# Recognition of a DUF1805 protein by a nanobody

The target is a DUF1805 domain-containing protein from Traorella, and the sequence used may cover just one domain of it. Its site combines strand residues, loops and parts of helices, with nonpolar side chains lying among charged ones.

Target sequence: MIDLKSIVIETERVIGLQIKLPFTLLIFVFNTKGFLCGNQLSIEAFKHNRASICIMSKSSTYEECLNSEVKAMNQSAIDKGIEIGMKGKKALMLMYEN

Starting nanobody sequence: QVQLVESGGGLVQAGGSLRLSCAASGRTSEIIIVGWFRQAPGKERESVAAILISNGRTHYADSVKGRFTISRDNSKNTVYLQMNSLKPEDTAVYYCAAAVLNPRTGFVEIAYWGQGTQVTVSS

Modelled complex:
């Protein structure tokens, strides 16, 4: 089962995506430049992905993704000015930076 | 591989100042970000401030903006937290943390924590 939701953050709209798999719930909150997600994204991996990717300290709901702290991120997110400890909603808005 | 030692905590009256230090040793060249976190009794640990070691870019929690300043020394092995205009709400154990690249995932994440230093702000 897949759920999609438009979420307003301050003056911007972002997309929530919920994917319900057997015994697993995947939550993403994203815009056109990157996404927030939980730590279940354990792909050995992508040292450099074009998308800004932030792993959030809490990720069981859209609200937790938006309001908890970035605990890990890729280089693309660092280049946008995103920092460890930043709230997800602020991190999302920084992903638009050129 | 990396050791972090905090110092500078103590008891201070409201409105006062303290300067915390985080001295890093070991394989310090792998450190990408140093952060200060705090944990008050009965609360979750929260981010206070962070600094990107390569260029000095900083971030602050909203609750401390304008009062706290994170900085680094010339060697980049010591990071400071200058805490001004302290309030009783700032009372907590303060932890230094270092984030490094995890080669398995390609993400920068915290891998090392200090033991913590107590800051107590009396009214």
């Amino acid at each position: 089962m897949i759920d999609l939701k438009s979420i307003v953050i301050e003056t911007e709209r972002v997309i929530g995506l919920q994917i319900k798999l057997p015994f697993t719930l995947l939550i993403f909150v994203f815009n056109t430049k990157g996404f927030l997600c939980g730590n279940q994204l354990s792909i050995e991996a992508f040292k450099h992905n074009r998308a800004s990717i932030c792993i959030m300290s809490k990720s069981s709901t859209y609200e937790e993704c938006l309001n908890s702290e970035v605990k890990a991120m890729n280089q693309s997110a660092i280049d946008k000015g995103i920092e460890i400890g930043m709230k997800g909603k602020k991190a999302l808005m920084l992903m638009y930076e050129n | 591989q990396v050791q972090l030692v905090e110092s500078g905590g103590g008891l201070v009256q409201a409105g006062g100042s303290l300067r915390l230090s985080c001295a890093a040793s070991g394989r310090t060249s792998e450190i990408i970000i140093v952060g200060w976190f705090r944990q008050a009794p009965g609360k979750e640990r929260e981010s206070v401030a962070a600094i990107l070691i390569s260029n000095g870019r900083t971030h602050y929690a909203d609750s401390v903006k304008g009062r706290f300043t994170i900085s680094r020394d010339n060697s980049k092995n010591t990071v400071y937290l200058q805490m001004n205009s302290l309030k009783p709400e700032d009372t907590a154990v303060y932890y230094c943390a270092a984030a490094v690249l995890n080669p398995r995932t390609g993400f920068v994440e915290i891998a090392y924590w200090g033991q913590g230093t107590q800051v107590t702000v009396s009214s």

Residues are numbered sequentially along each chain, without an antibody numbering scheme. Every structure here is modelled, and every effect on binding comes from a computed score rather than an experiment.

At the start, the nanobody's CDR3 lies against the target's Ala72 to Asn74, its CDR2 meets the stretch from Ile78 to Met86, and its framework touches Lys58, Glu69 and Gly85. Each round is compared with the working design, the best so far. All changes are in the nanobody.

## CDR3 and the surface around target Met73

In round 1, p.Phe107Leu is predicted to improve binding. The phenylalanine rests on the target's Ile53, Ile55, Ala72, Met73 and Asn74, and leucine keeps all but Ile53. Elsewhere, the nanobody's Ile33 now packs against target Ile84, and its Pro103 makes a backbone hydrogen bond to target Lys47. A smaller hydrophobic side chain may let the loop settle more closely. Leu107 enters the working design.

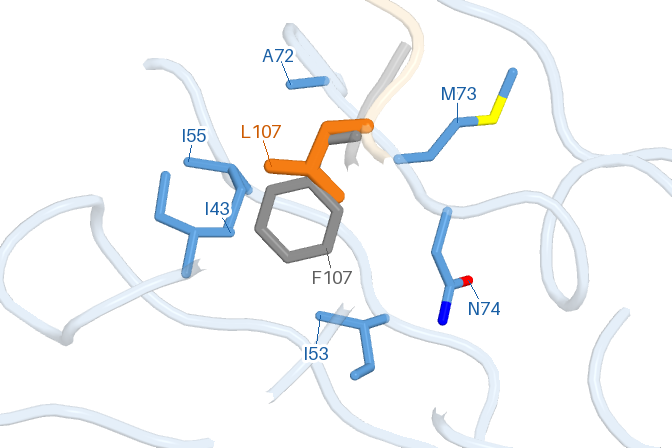
The p.Phe107Leu change beside target Ile53, Ile55 and Met73, with the old side chain gray, the new one orange and target residues blue. The close-ups each come from a single predicted structure, whose polar contacts are dashed; the discussion ignores those that don't recur across predictions.

Round 2 combines p.Thr105Glu and p.Val108Gln, and predicted affinity falls sharply. Thr105 only grazes the target's Ile43, Phe46 and Lys47, while Val108 packs against Ile78 and shares a backbone hydrogen bond with Met73. The variant has no reliable pose, so its contacts cannot be read. Both changes bring longer polar groups toward nonpolar surface, and either could be responsible. Neither is kept.

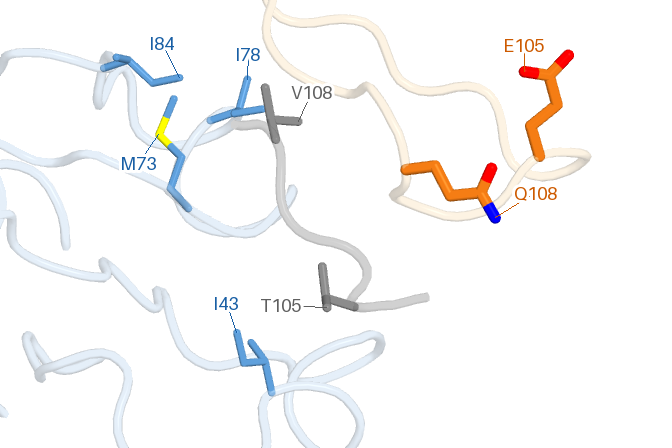
The p.Thr105Glu and p.Val108Gln changes laid onto the earlier pose, with target Ile43, Met73 and Ile78.

With p.Ala99Gln and p.Leu107Asp in round 3, predicted affinity is much lower. Ala99 lightly touches target Ile84, and Leu107 covers the patch around target Ile55 and Met73. No dependable complex emerges. Burying a carboxylate on that patch would be costly, but glutamine might also crowd position 99. The pair is dropped.

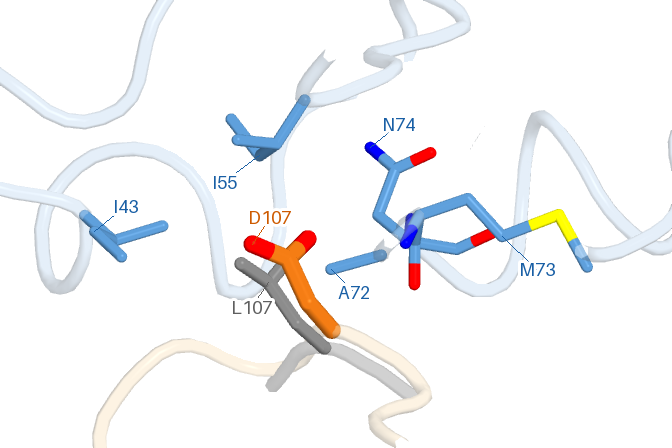
The p.Leu107Asp change laid onto the earlier pose, near target Ile55, Ala72 and Met73.

Round 4 tests p.Thr105Glu alone, which is predicted to diminish binding greatly. The threonine's faint contacts give way to an uncertain pose. Glutamate may be too long, or poorly placed near the target's nonpolar Ile43 and acidic Glu44. This change could account for round 2 by itself, leaving the effect of Gln108 unknown. Thr105 stays.

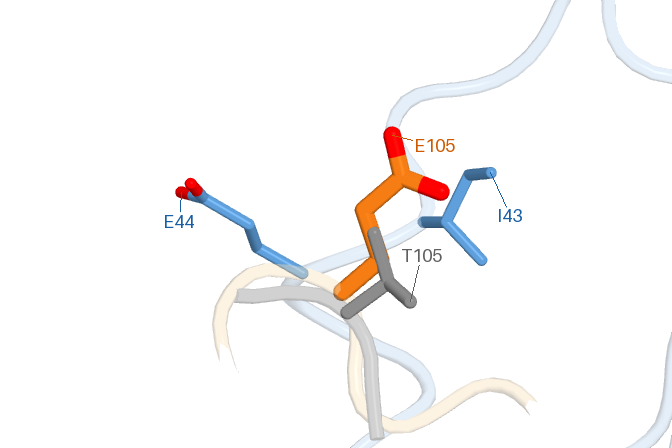
The p.Thr105Glu change laid onto the earlier pose, beside target Ile43 and Glu44.

The round 5 pair, p.Arg104Tyr and p.Leu107Val, is far inferior by the score. Arg104 initially just brushes target Glu44 and Lys47, and the variant cannot be placed with confidence. Tyrosine removes a positive charge, while valine may be too short to cover leucine's patch. Their effects cannot be separated, and both are discarded.

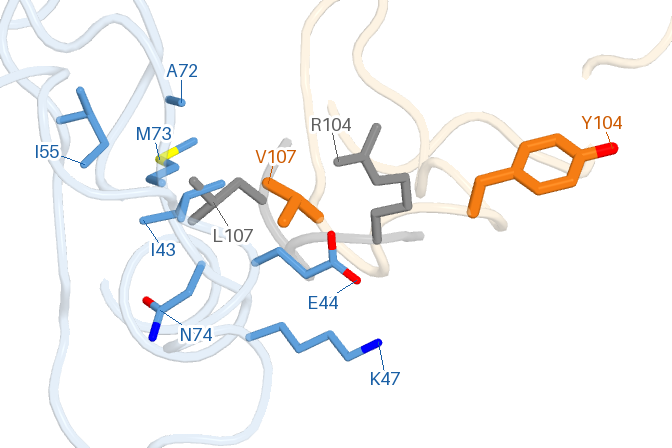
The p.Arg104Tyr and p.Leu107Val changes, with target Glu44, Lys47, Ile55 and Met73.

In round 6, predicted affinity rises with p.Gly106Asp. Glycine skims the target's Lys47, Met73, Asn74 and Gln75, whereas aspartate packs against Lys47. The nanobody's Arg104 now rests on target Glu44, and Leu107 trades target Ala72 for Ser42. No salt bridge appears, so the benefit may come from packing and a less flexible loop. Asp106 is carried forward.

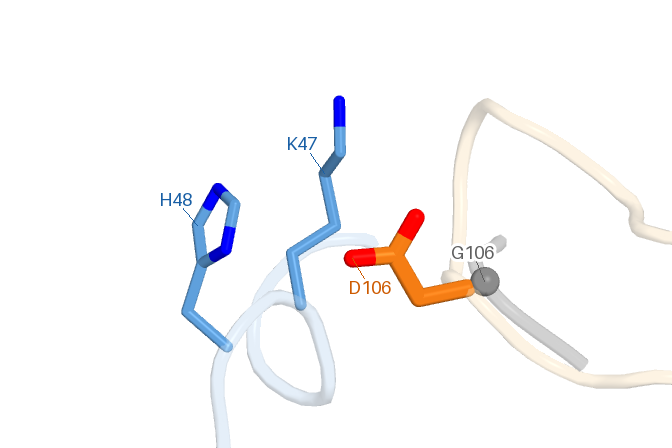
The p.Gly106Asp change beside target Lys47 and His48.

Round 7 makes p.Val108Leu, which is predicted to impair binding severely. Valine's contacts with target Met73 and Ile78 cannot be followed, because the new pose is unreliable. Since leucine is also hydrophobic, shape is the likely issue: a compact, beta-branched residue suits an extended backbone and a tight space. Val108 remains.

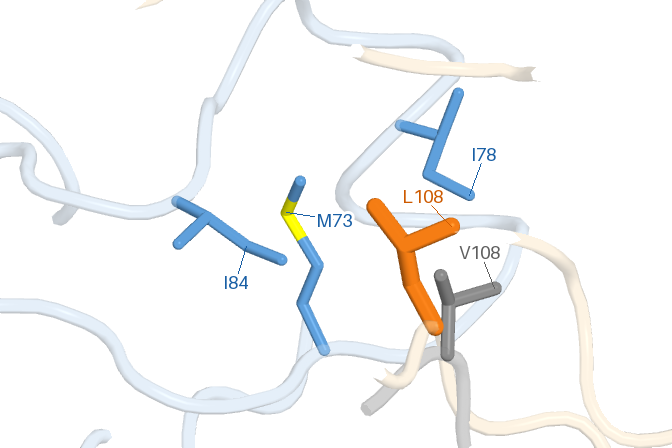
The p.Val108Leu change among target Met73, Ile78 and Ile84.

## CDR2 near target Ile84

For p.Ala50Arg in round 8, predicted affinity is far lower. Alanine only just reaches target Ile84, and the arginine variant yields no trustworthy pose. A light contact need not mean spare room, and a long, charged side chain probably cannot fit here. Ala50 is retained.

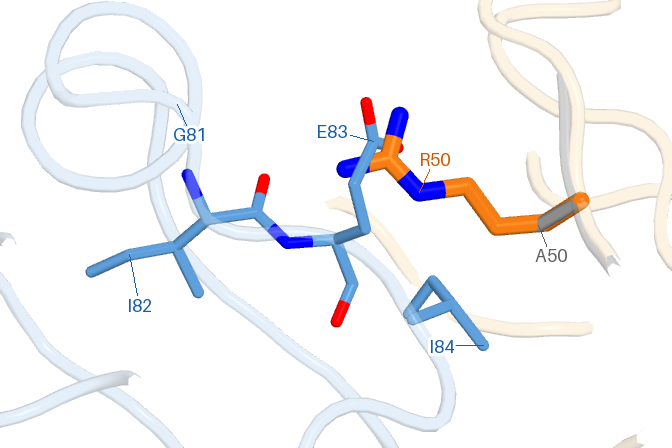
The p.Ala50Arg change laid onto the earlier pose, facing the target loop from Gly81 to Ile84.

## The edge at target Lys47

Round 9 introduces p.Asp106Glu, and predicted affinity is essentially unchanged. Glutamate also packs against target Lys47, although the nanobody loses the Pro103 hydrogen bond to that lysine and the Arg104 contact with target Glu44. The contacts do not explain why these losses cost so little. Asp106 stays.

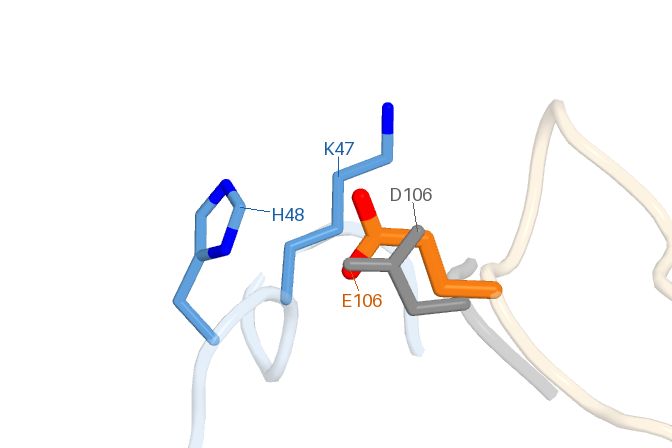
The p.Asp106Glu change next to target Lys47 and His48.

In round 10, p.Asn55Lys and p.Asp106Asn together are predicted to boost binding greatly. Position 55, in CDR2, has no steady target contact with either side chain. Asn106 keeps the packing on target Lys47 and adds a hydrogen bond to its backbone, which an amide can donate and a charged carboxylate cannot. That bond is a plausible cause, but the pair also makes the nanobody more positive, and neither change is tested alone. Both join the working design.

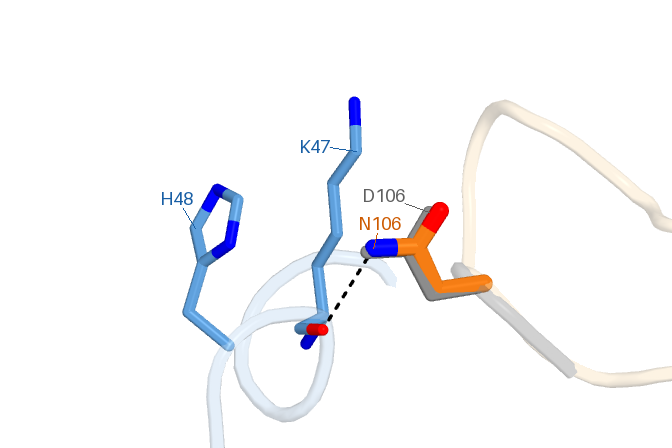
The p.Asp106Asn change with target Lys47 and His48.

Round 11 brings p.Asn106Gln and p.Val108Asn, and predicted affinity falls steeply. No credible pose remains. The longer glutamine might miss the backbone of target Lys47, while asparagine replaces a nonpolar contact with target Ile78 by a polar group. Either could matter, and neither is adopted.

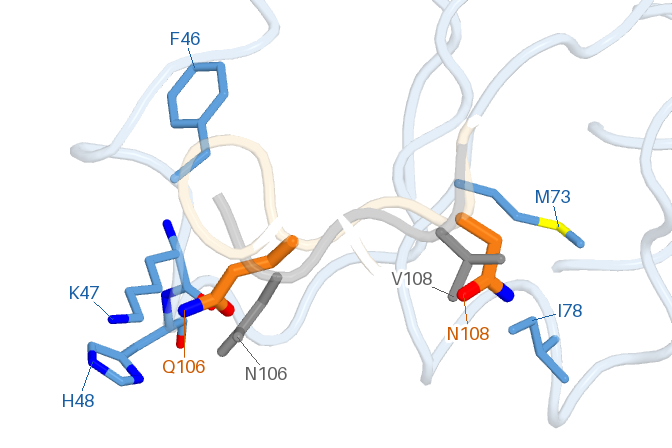
The p.Asn106Gln and p.Val108Asn changes laid onto the earlier pose, with target Lys47, Met73 and Ile78.

## CDR2 and the loop around target Glu83

The round 12 change, p.Arg57Tyr, is much inferior by the score. Arginine donates hydrogen bonds to the backbone of target Ile78 and Ile82, packs against Gly81 and forms a salt bridge with Glu83. Tyrosine merely grazes Glu83. CDR3 is affected too: Pro103 loses its hydrogen bond, and Leu107 exchanges target Ser42 and Ile55 for Ile43 and Ala72. A neutral ring apparently cannot replace the charge and multiple donors of a guanidinium group, so Arg57 stays.

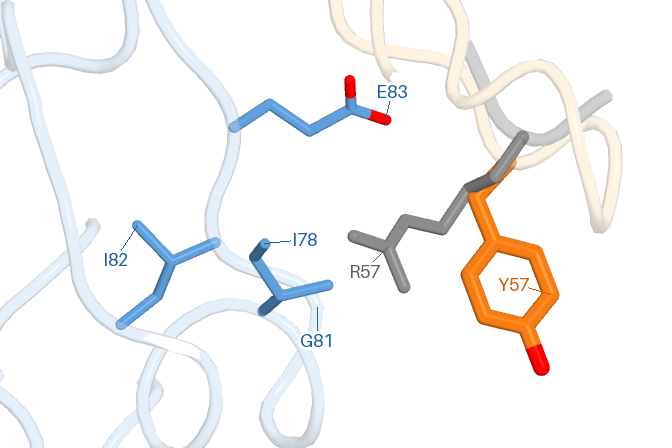
The p.Arg57Tyr change facing target Ile78, Gly81, Ile82 and Glu83.

## CDR3 beside target Ala72

With p.Glu109Tyr in round 13, predicted affinity holds about level. Glutamate packs against target Ala72, while tyrosine only brushes Lys71 and Ala72. This suggests that the acidic group contributes little. The working design keeps Glu109.

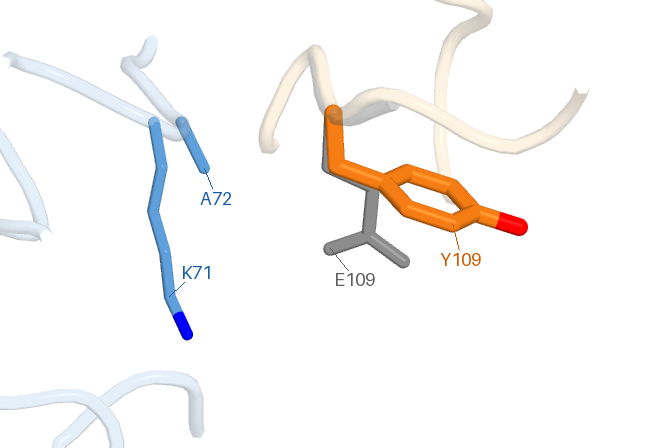
The p.Glu109Tyr change near target Lys71 and Ala72.

Round 14 pairs p.Leu52Val with p.Glu109Arg, and predicted affinity is lower. Val52 still packs on target Ile78, and Arg109 keeps target Ala72 while adding hydrogen bonds to Asn39 and Ser42. The nanobody's Ile33 moves from target Ile84 to Ile78, and its Arg57 and His59 gain contacts with target Asp79 and Gly81, respectively. However, framework Glu44 loses its salt bridge with target Lys58, and framework Ser47 its hydrogen bond to target Glu69. The nanobody seems to shift, giving up more than it gains, though which change drives this is unclear. Both are set aside.

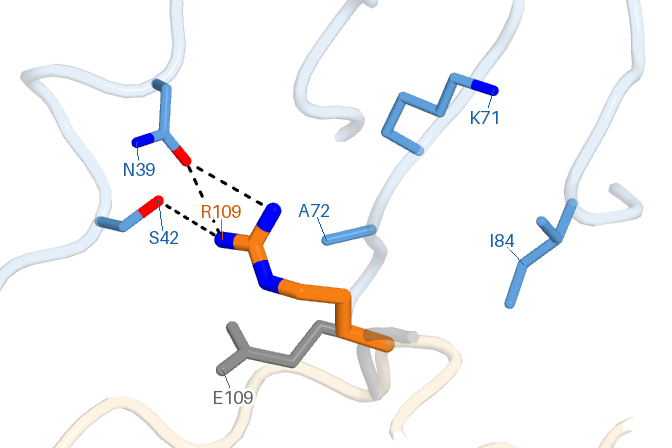
The p.Glu109Arg change with target Asn39, Ser42, Lys71 and Ala72.

## The CDR3 turn near target Glu44

In round 15, p.Arg104Pro is predicted to diminish binding substantially. Arginine packs against target Glu44, which proline scarcely touches, and Leu107 slips from target Ser42 to Ala72. Lost reach or proline's constrained backbone could explain this. Arg104 is kept.

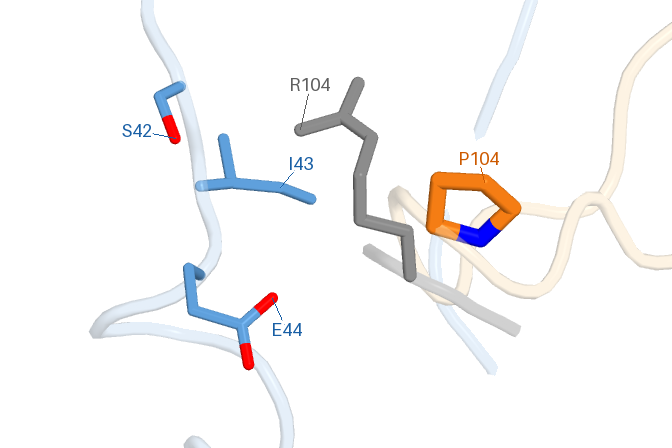
The p.Arg104Pro change beside target Ser42, Ile43 and Glu44.

Round 16 makes p.Pro103Ser, which is about equal by the score. The hydrogen bond to target Lys47 persists, as expected of a bond made through the nanobody's backbone. Pro103 remains.

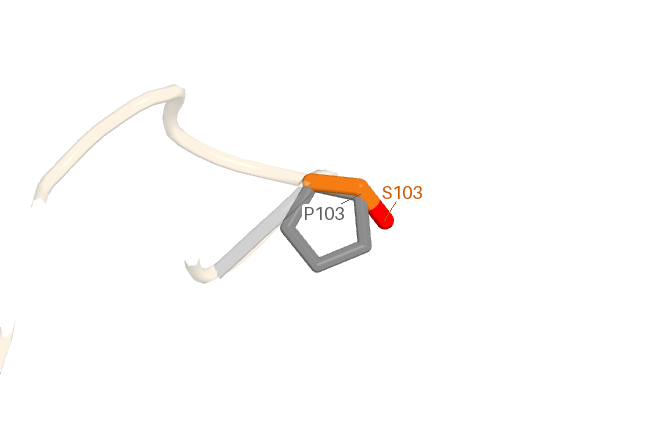
The p.Pro103Ser change, with no target residue close enough to be drawn.

In round 17, p.Arg104Lys is predicted to impair binding strongly. Lysine makes only glancing contact with target Glu44 and Lys47, and Leu107 again moves from target Ser42 to Ala72. Positive charge alone is therefore insufficient. As lysine and proline cause the same shift, arginine's broad, flat end may help position the loop. Lysine is not adopted.

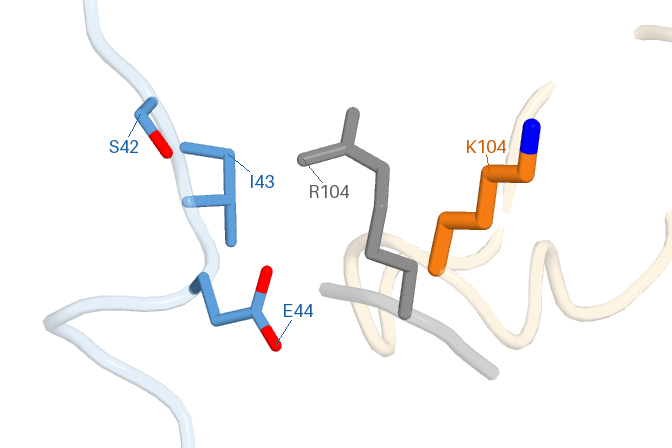
The p.Arg104Lys change beside target Ser42, Ile43 and Glu44.

## The complex as a whole

The best design is that of round 10, carrying p.Asn55Lys, p.Gly106Asn and p.Phe107Leu. Its predicted affinity is far higher than that of the starting nanobody, and its interface is modelled with confidence.

Final nanobody sequence: QVQLVESGGGLVQAGGSLRLSCAASGRTSEIIIVGWFRQAPGKERESVAAILISKGRTHYADSVKGRFTISRDNSKNTVYLQMNSLKPEDTAVYYCAAAVLNPRTNLVEIAYWGQGTQVTVSS

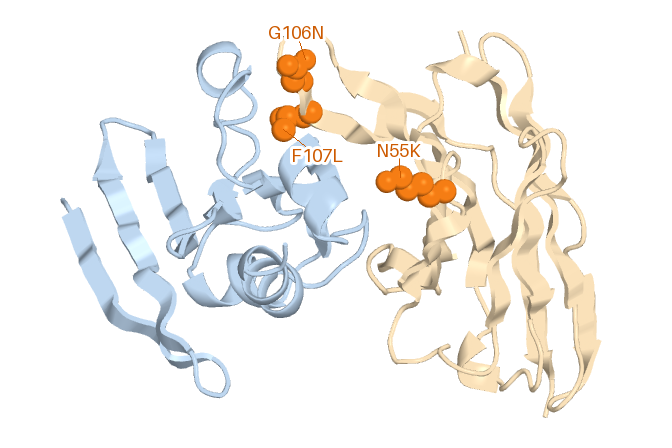
The whole final complex, with the target pale blue, the nanobody pale orange and side chains that differ from the start as orange spheres.

## What the target asks of a binder

The predictions favor a closely fitted CDR3: leucine at 107 over target Ile55 and Met73, and valine at 108 against target Ile78, with its backbone bonded to Met73. At 106 they favor a side chain that packs on target Lys47, with asparagine, accompanied by nanobody Lys55, scoring best. Arginine is preferred at 104, against target Glu44, and at 57, where it engages target Glu83 and the nearby backbone.

Nanobody Ile33 and Ile110 cover target Ile84, and the framework links to target Lys58 and Glu69 appear worth preserving. Serine at 103 and tyrosine at 109 are tolerated without predicted gain. The predictions argue against replacing either arginine, against leucine at 108, and against long charged residues at 50 or 105, where even light contacts seem to leave little freedom.